Reshaping a minibinder against a bacterial Rrf2 family regulator

The target, an Rrf2 family transcriptional regulator: MSQKNVQFSLAAHIVAVLGYHHGSSVTTAVLADSVRADATFVRRSVAKLARAGVITTTRGQHGACRLARPPTEVTLLEVYRASEAPPPFALHEYAEEPLCSVSANFKPSMCELLLDTTSRFESGLAELTVADLVGRIRVIETTYGANSINASRRALGTNNVPQTL

The 83-residue starting binder: SGPQILKDQAKVSEKLVATAKEMVANGEGLKHLLSVVRTFIDAAHGILEAFPLTDNADYKLLKSLKGQLEELEKQIEAKIAAQ

The binder lays helices 1 and 2 along a helical stretch of the target, roughly A131 to R153, where small and hydrophobic side chains lie among arginines. All structures and binding effects here are a model's plausible guesses, and none has been measured. Each step makes one or more swaps in the reference, the best design so far. Swapped residues are always the binder's.

In the starting design, V12 on helix 1 and F40 on helix 2 both touch target T142, also reaching T143 and A146 respectively, while N26 grazes target N160. Should we expect V12→Q/N26→S/F40→T to leave binding intact? No, it is predicted to change greatly for the worse. The model finds no convincing placement. Two hydrophobic contacts become polar, a plausible cause, though the swaps cannot be judged separately.

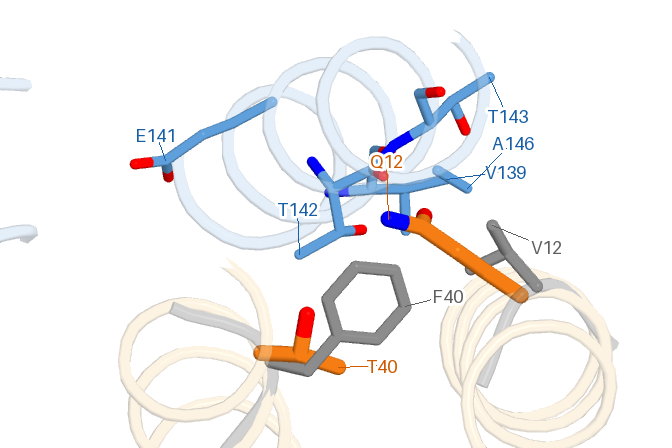
V12→Q and F40→T overlaid on the earlier pose near target T142, T143 and A146, with old side chains gray, new ones orange and target residues blue. The close-ups each come from a single predicted structure, whose polar contacts are dashed; a bond that most other predictions lack is treated as absent in the text.

A50, on helix 2, only brushes target T72 and A131. Is A50→F tolerated without loss of affinity? No, much predicted affinity is lost. No reliable complex emerges, so contacts cannot explain why; perhaps this design does not accommodate the ring.

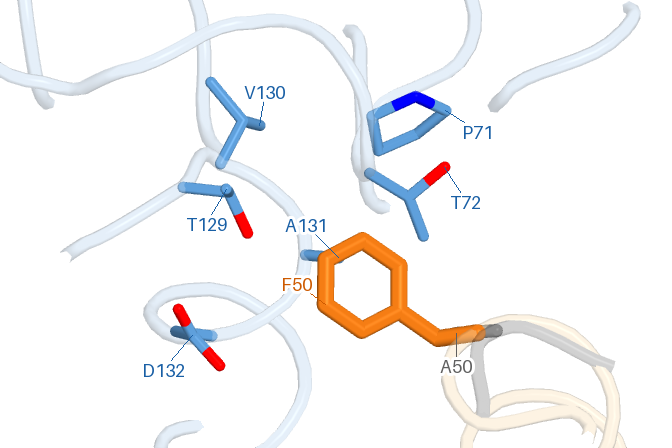
A50→F overlaid on the earlier pose near target P71, T72 and A131.

T19, on helix 1, rests against target R153. What verdict describes the predicted consequence of T19→D? Improvement. D19 keeps that contact and adds a salt bridge, probably the source of the gain, as a carboxylate complements arginine's positive charge. Binder L16 also gains contact with target I149, and binder E22 lies closer against R153. This design becomes the reference.

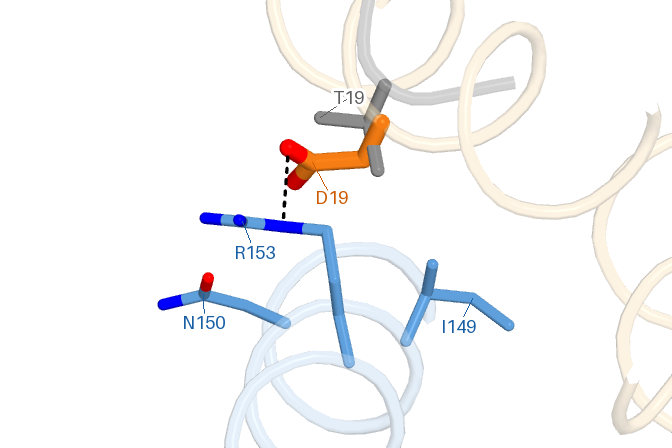
T19→D with target I149, N150 and R153.

On helix 1, D8 forms a salt bridge with target R136, Q9 hydrogen-bonds to T142, and both touch V139. On helix 2, H32 hydrogen-bonds to target S148 and touches I149. In which direction does D8→E/Q9→F/H32→L push predicted binding? Steeply downward. The binder's position becomes uncertain. Glutamate keeps the charge, but phenylalanine and leucine cannot supply the side-chain hydrogen bonds, which may explain the fall.

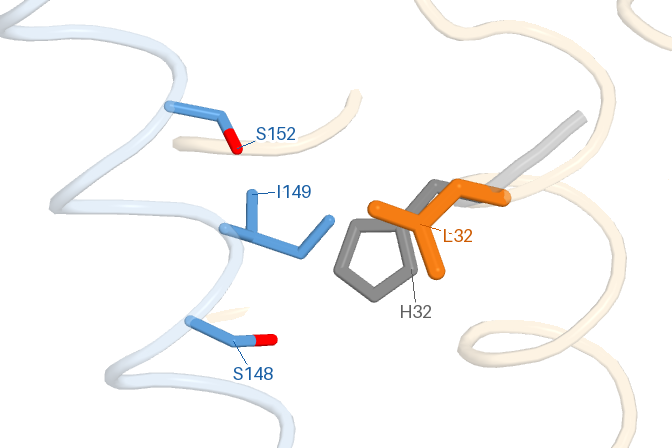
H32→L overlaid on the earlier pose near target S148, I149 and S152.

With D19 in place, A50 still only skims target T72 and A131. Is A50→F now expected to enhance or reduce affinity? To reduce it greatly. Again there is no dependable pose, so D19 is evidently not enough to make the ring acceptable.

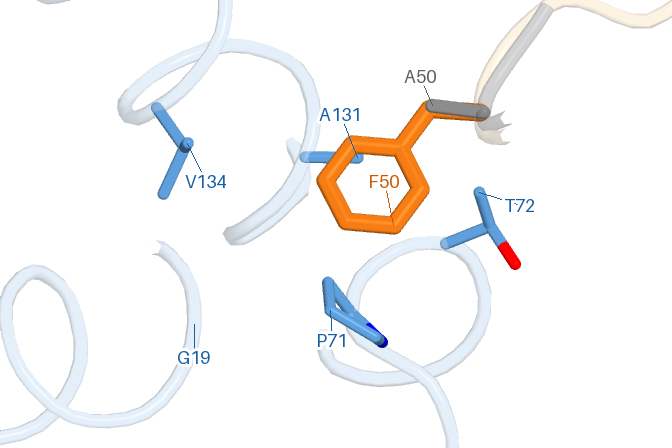
A50→F overlaid on the earlier pose near target P71, A131 and V134.

Q9 and F40 both meet target T142, and F51, in the loop after helix 2, leans on target A131. Is Q9→V/F40→I/F51→I likely to hurt the interaction? Yes, the prediction is far worse. No trustworthy arrangement appears. Losing a hydrogen bond and two rings could matter, as could adding β-branched residues to helices.

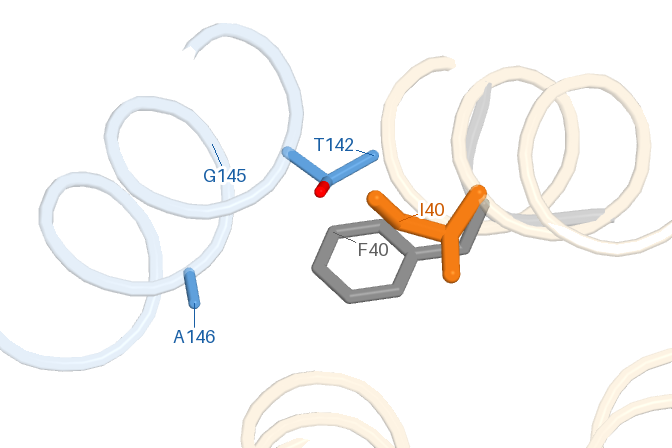
F40→I overlaid on the earlier pose near target T142, G145 and A146.

L33, on helix 2, sits against target I149. Should we expect L33→Y to preserve binding or change it? To change it, much for the worse. Y33 touches both I149 and S152, but binder M23 and H32 lose hold of I149. The larger ring seems to crowd out its neighbors, so an extra contact need not mean a better fit.

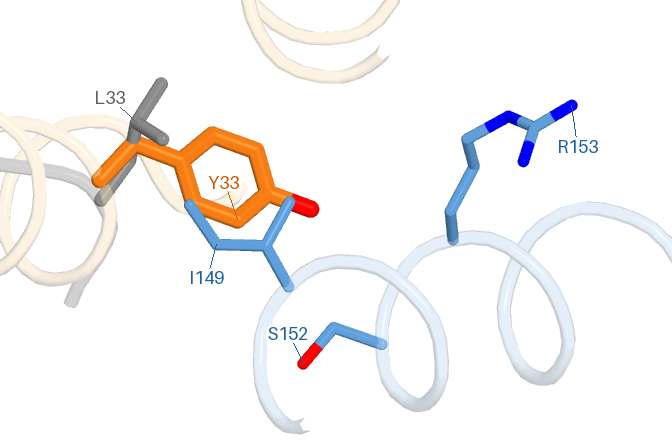
L33→Y with target I149, S152 and R153.

Q9 lies on target V139 and offers its amide to T142. Is Q9→W tolerated? No, predicted affinity drops sharply. The model cannot settle on a complex. The rigid indole probably cannot reproduce glutamine's fit and hydrogen bond.

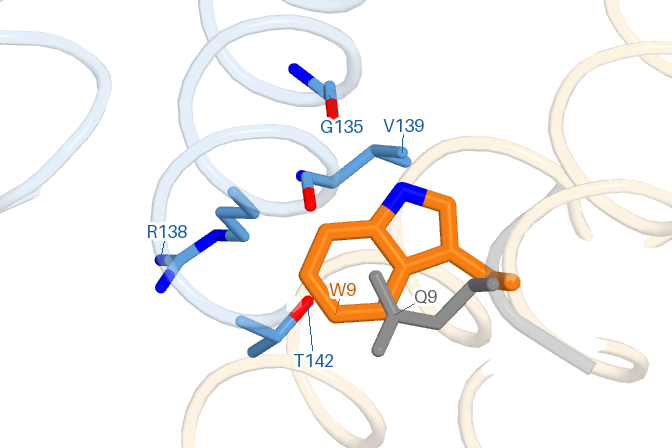
Q9→W overlaid on the earlier pose near target R138, V139 and T142.

K15 on helix 1 hydrogen-bonds to target N147, loop residue E28 touches L156, and F40 covers T142 and A146. How would one word sum up the prediction for K15→I/E28→R/F40→R? Decline, and a large one. No binding mode stands out. The variant loses a hydrogen bond and brings positive charge toward an arginine-rich surface, and either might contribute.

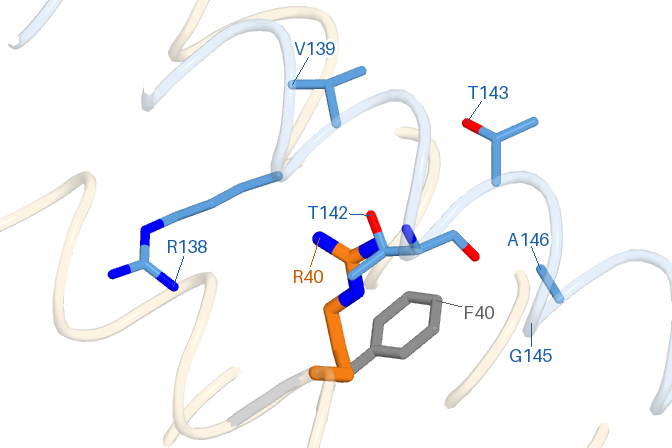
F40→R overlaid on the earlier pose near target R138, T142 and A146.

F40 presents a plain hydrophobic ring to target T142 and A146. Which way does F40→Y move predicted binding? Far downward. Y40 still touches T142 and hydrogen-bonds to the backbone of T142 and A146, and binder Q9 presses closer to T142. However, binder V12, E22 and H32 lose their packing against target T143, R153 and I149, respectively. Accommodating the hydroxyl appears to disturb the fit along both helices.

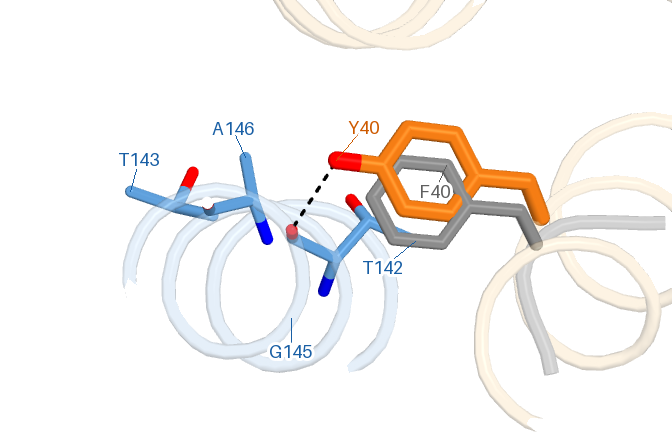
F40→Y with target T142, G145 and A146.

Q9 reaches across target V139 to hydrogen-bond with T142. Is Q9→M expected to strengthen or weaken binding? To weaken it severely. The placement is again unreliable. Methionine is flexible and close to glutamine in size, so the missing amide may explain this result and the tryptophan one better than bulk does.

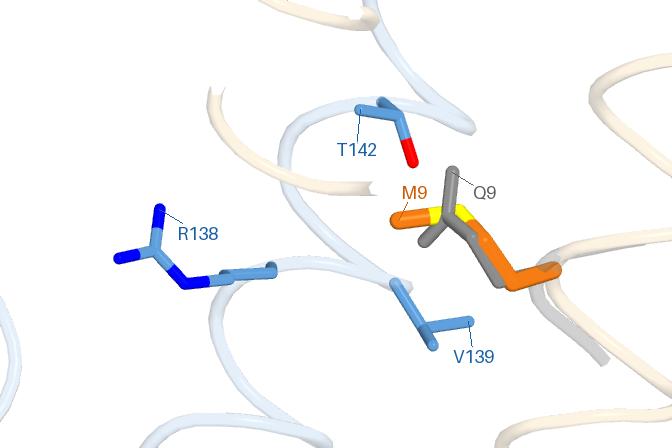
Q9→M overlaid on the earlier pose near target R138, V139 and T142.

V12 nestles against target T142 and T143. Is V12→A likely to harm the interaction? Yes, it is predicted to, though less drastically than the other losses so far. A12 keeps no consistent contact, binder L16 leaves target I149, and binder E22 packs less closely against R153. Alanine is presumably too short to support this part of helix 1.

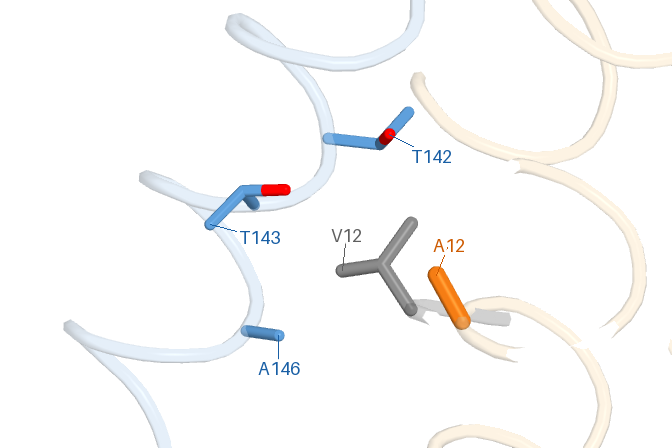
V12→A with target T142, T143 and A146.

From the same valine, touching target T142 and T143, should we expect V12→I to alter binding? No, the prediction stays about the same. I12 keeps both threonines and adds V139, while binder E22 loses its packing on R153. A branched hydrophobic side chain seems sufficient, with no net reward for extra length. The reference keeps V12.

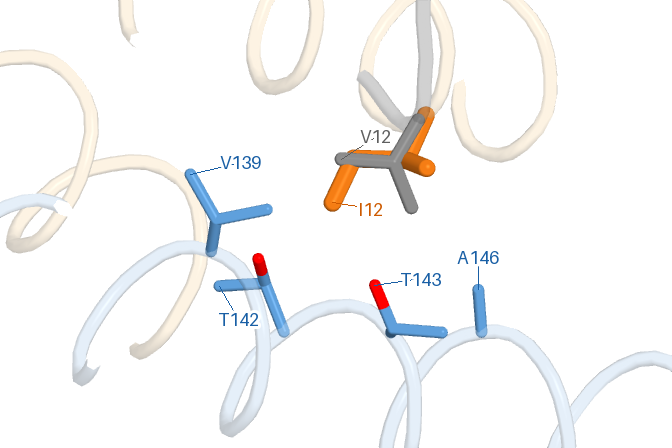
V12→I with target V139, T142 and T143.

D8 pairs with target R136, L16 on helix 1 touches I149, and E28 touches L156. Is D8→T/L16→E/E28→D tolerated? No, the modelled loss of affinity is large. No credible pose remains. Removing a salt bridge and putting a charge against I149 are both possible causes.

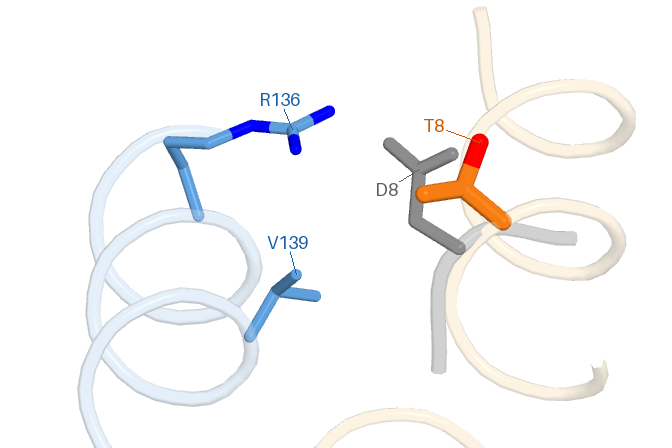
D8→T overlaid on the earlier pose near target R136 and V139.

Along helix 2, F40 meets target T142 and A146, G46 grazes R138, and I47 lies against that arginine. What is predicted for F40→L/G46→P/I47→Y? Decline, a severe one. The model cannot place the binder with any assurance. Proline disrupts helical hydrogen bonding and is a natural suspect, but the two reshaped contacts may share the blame.

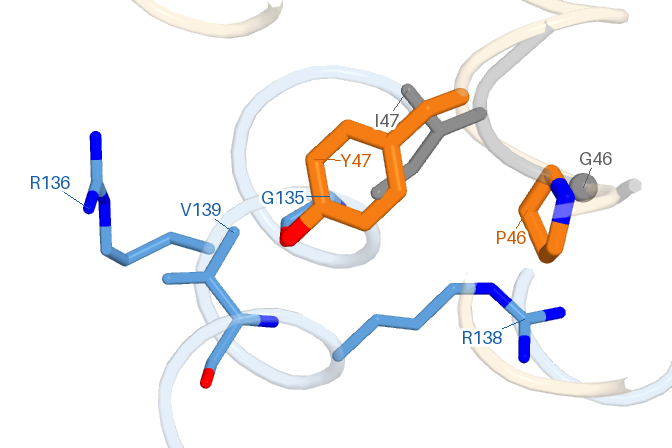
G46→P and I47→Y overlaid on the earlier pose near target G135, R138 and V139.

L16 touches target I149, K31 on helix 2 has no lasting target contact, and A50 lies at the fringe of T72 and A131. In which direction does L16→F/K31→D/A50→F push predicted binding? Upward. F16 spans target A146 and I149, and F50 settles onto P71, A131 and V134. D31 stays off the target, and binder V12 lets go of T142.

Broader hydrophobic coverage probably helps. Yet A50→F alone was very unfavorable on this same reference, so L16→F, K31→D or both must change its context, in a way the contacts do not reveal. All three swaps enter the new reference.

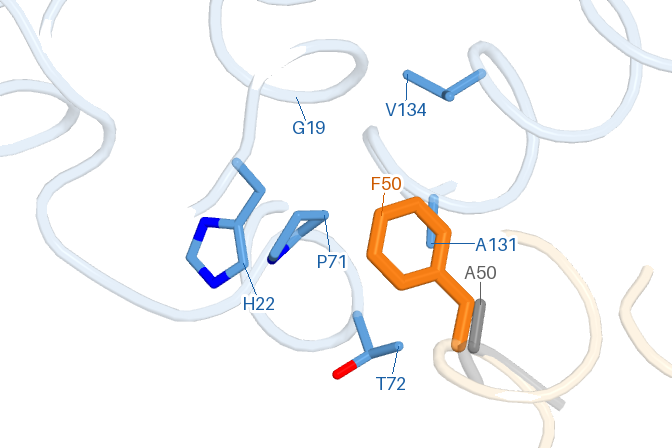
A50→F with target P71, A131 and V134.

A18 on helix 1 makes no regular target contact. On helix 2, T39 touches target E141, and D42, which began in a salt bridge with R138, now only grazes it. Is A18→P/T39→I/D42→N expected to raise or lower affinity? To lower it greatly. No well-defined complex results. Proline may damage helix 1 even without touching the target, although the lost hydroxyl and charge could also matter.

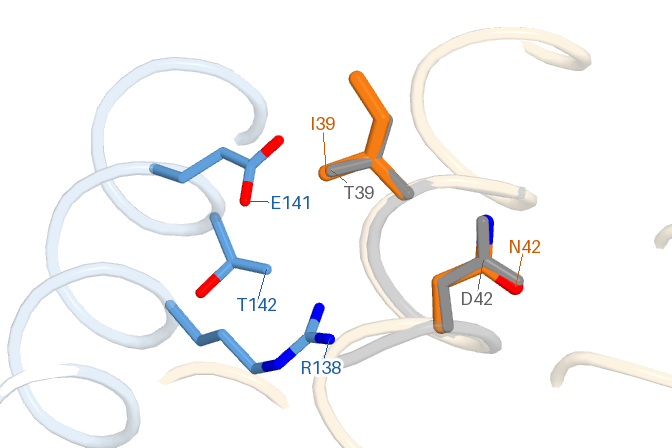
T39→I and D42→N overlaid on the earlier pose near target R138, E141 and T142.

The best design overall carries L16→F/T19→D/K31→D/A50→F. It has a confidently modelled interface and is predicted to bind better than the start.

Its sequence: SGPQILKDQAKVSEKFVADAKEMVANGEGLDHLLSVVRTFIDAAHGILEFFPLTDNADYKLLKSLKGQLEELEKQIEAKIAAQ

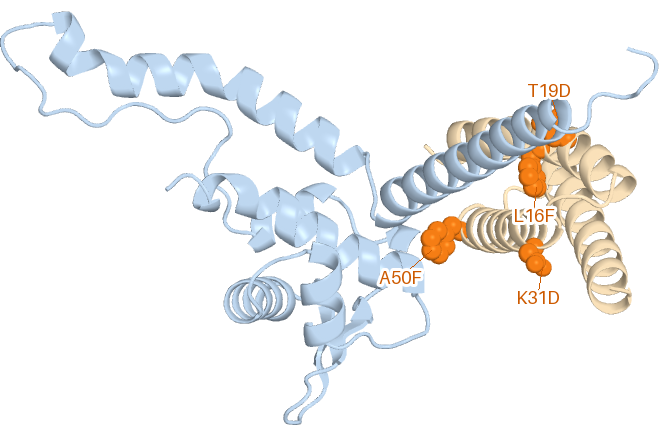
The final complex, with the target pale blue, the binder pale orange and side chains that differ from the start as orange spheres.

The predictions favor a hydrophobic strip supported by well-placed polar partners. The binder's strip uses valine or isoleucine at 12 against target T143, phenylalanine at 40 over T142 and A146, and F16, M23, L33 and V36 around I149. F50 extends it onto target P71, A131 and V134, but is favored only in the company of F16 and D31. Among polar contacts, the best supported are aspartate at 19 for target R153 and glutamine at 9 for T142. Binder D8, E22 and H32 also keep their bonds to target R136, R153 and S148, though none is tested alone.

The predictions argue against hydrophobic replacements for Q9, shrinking V12 to alanine, and tyrosine at 33 or 40, where new contacts come at the expense of existing ones. Helical prolines and charges within the strip also look unpromising, though they appear only alongside other swaps.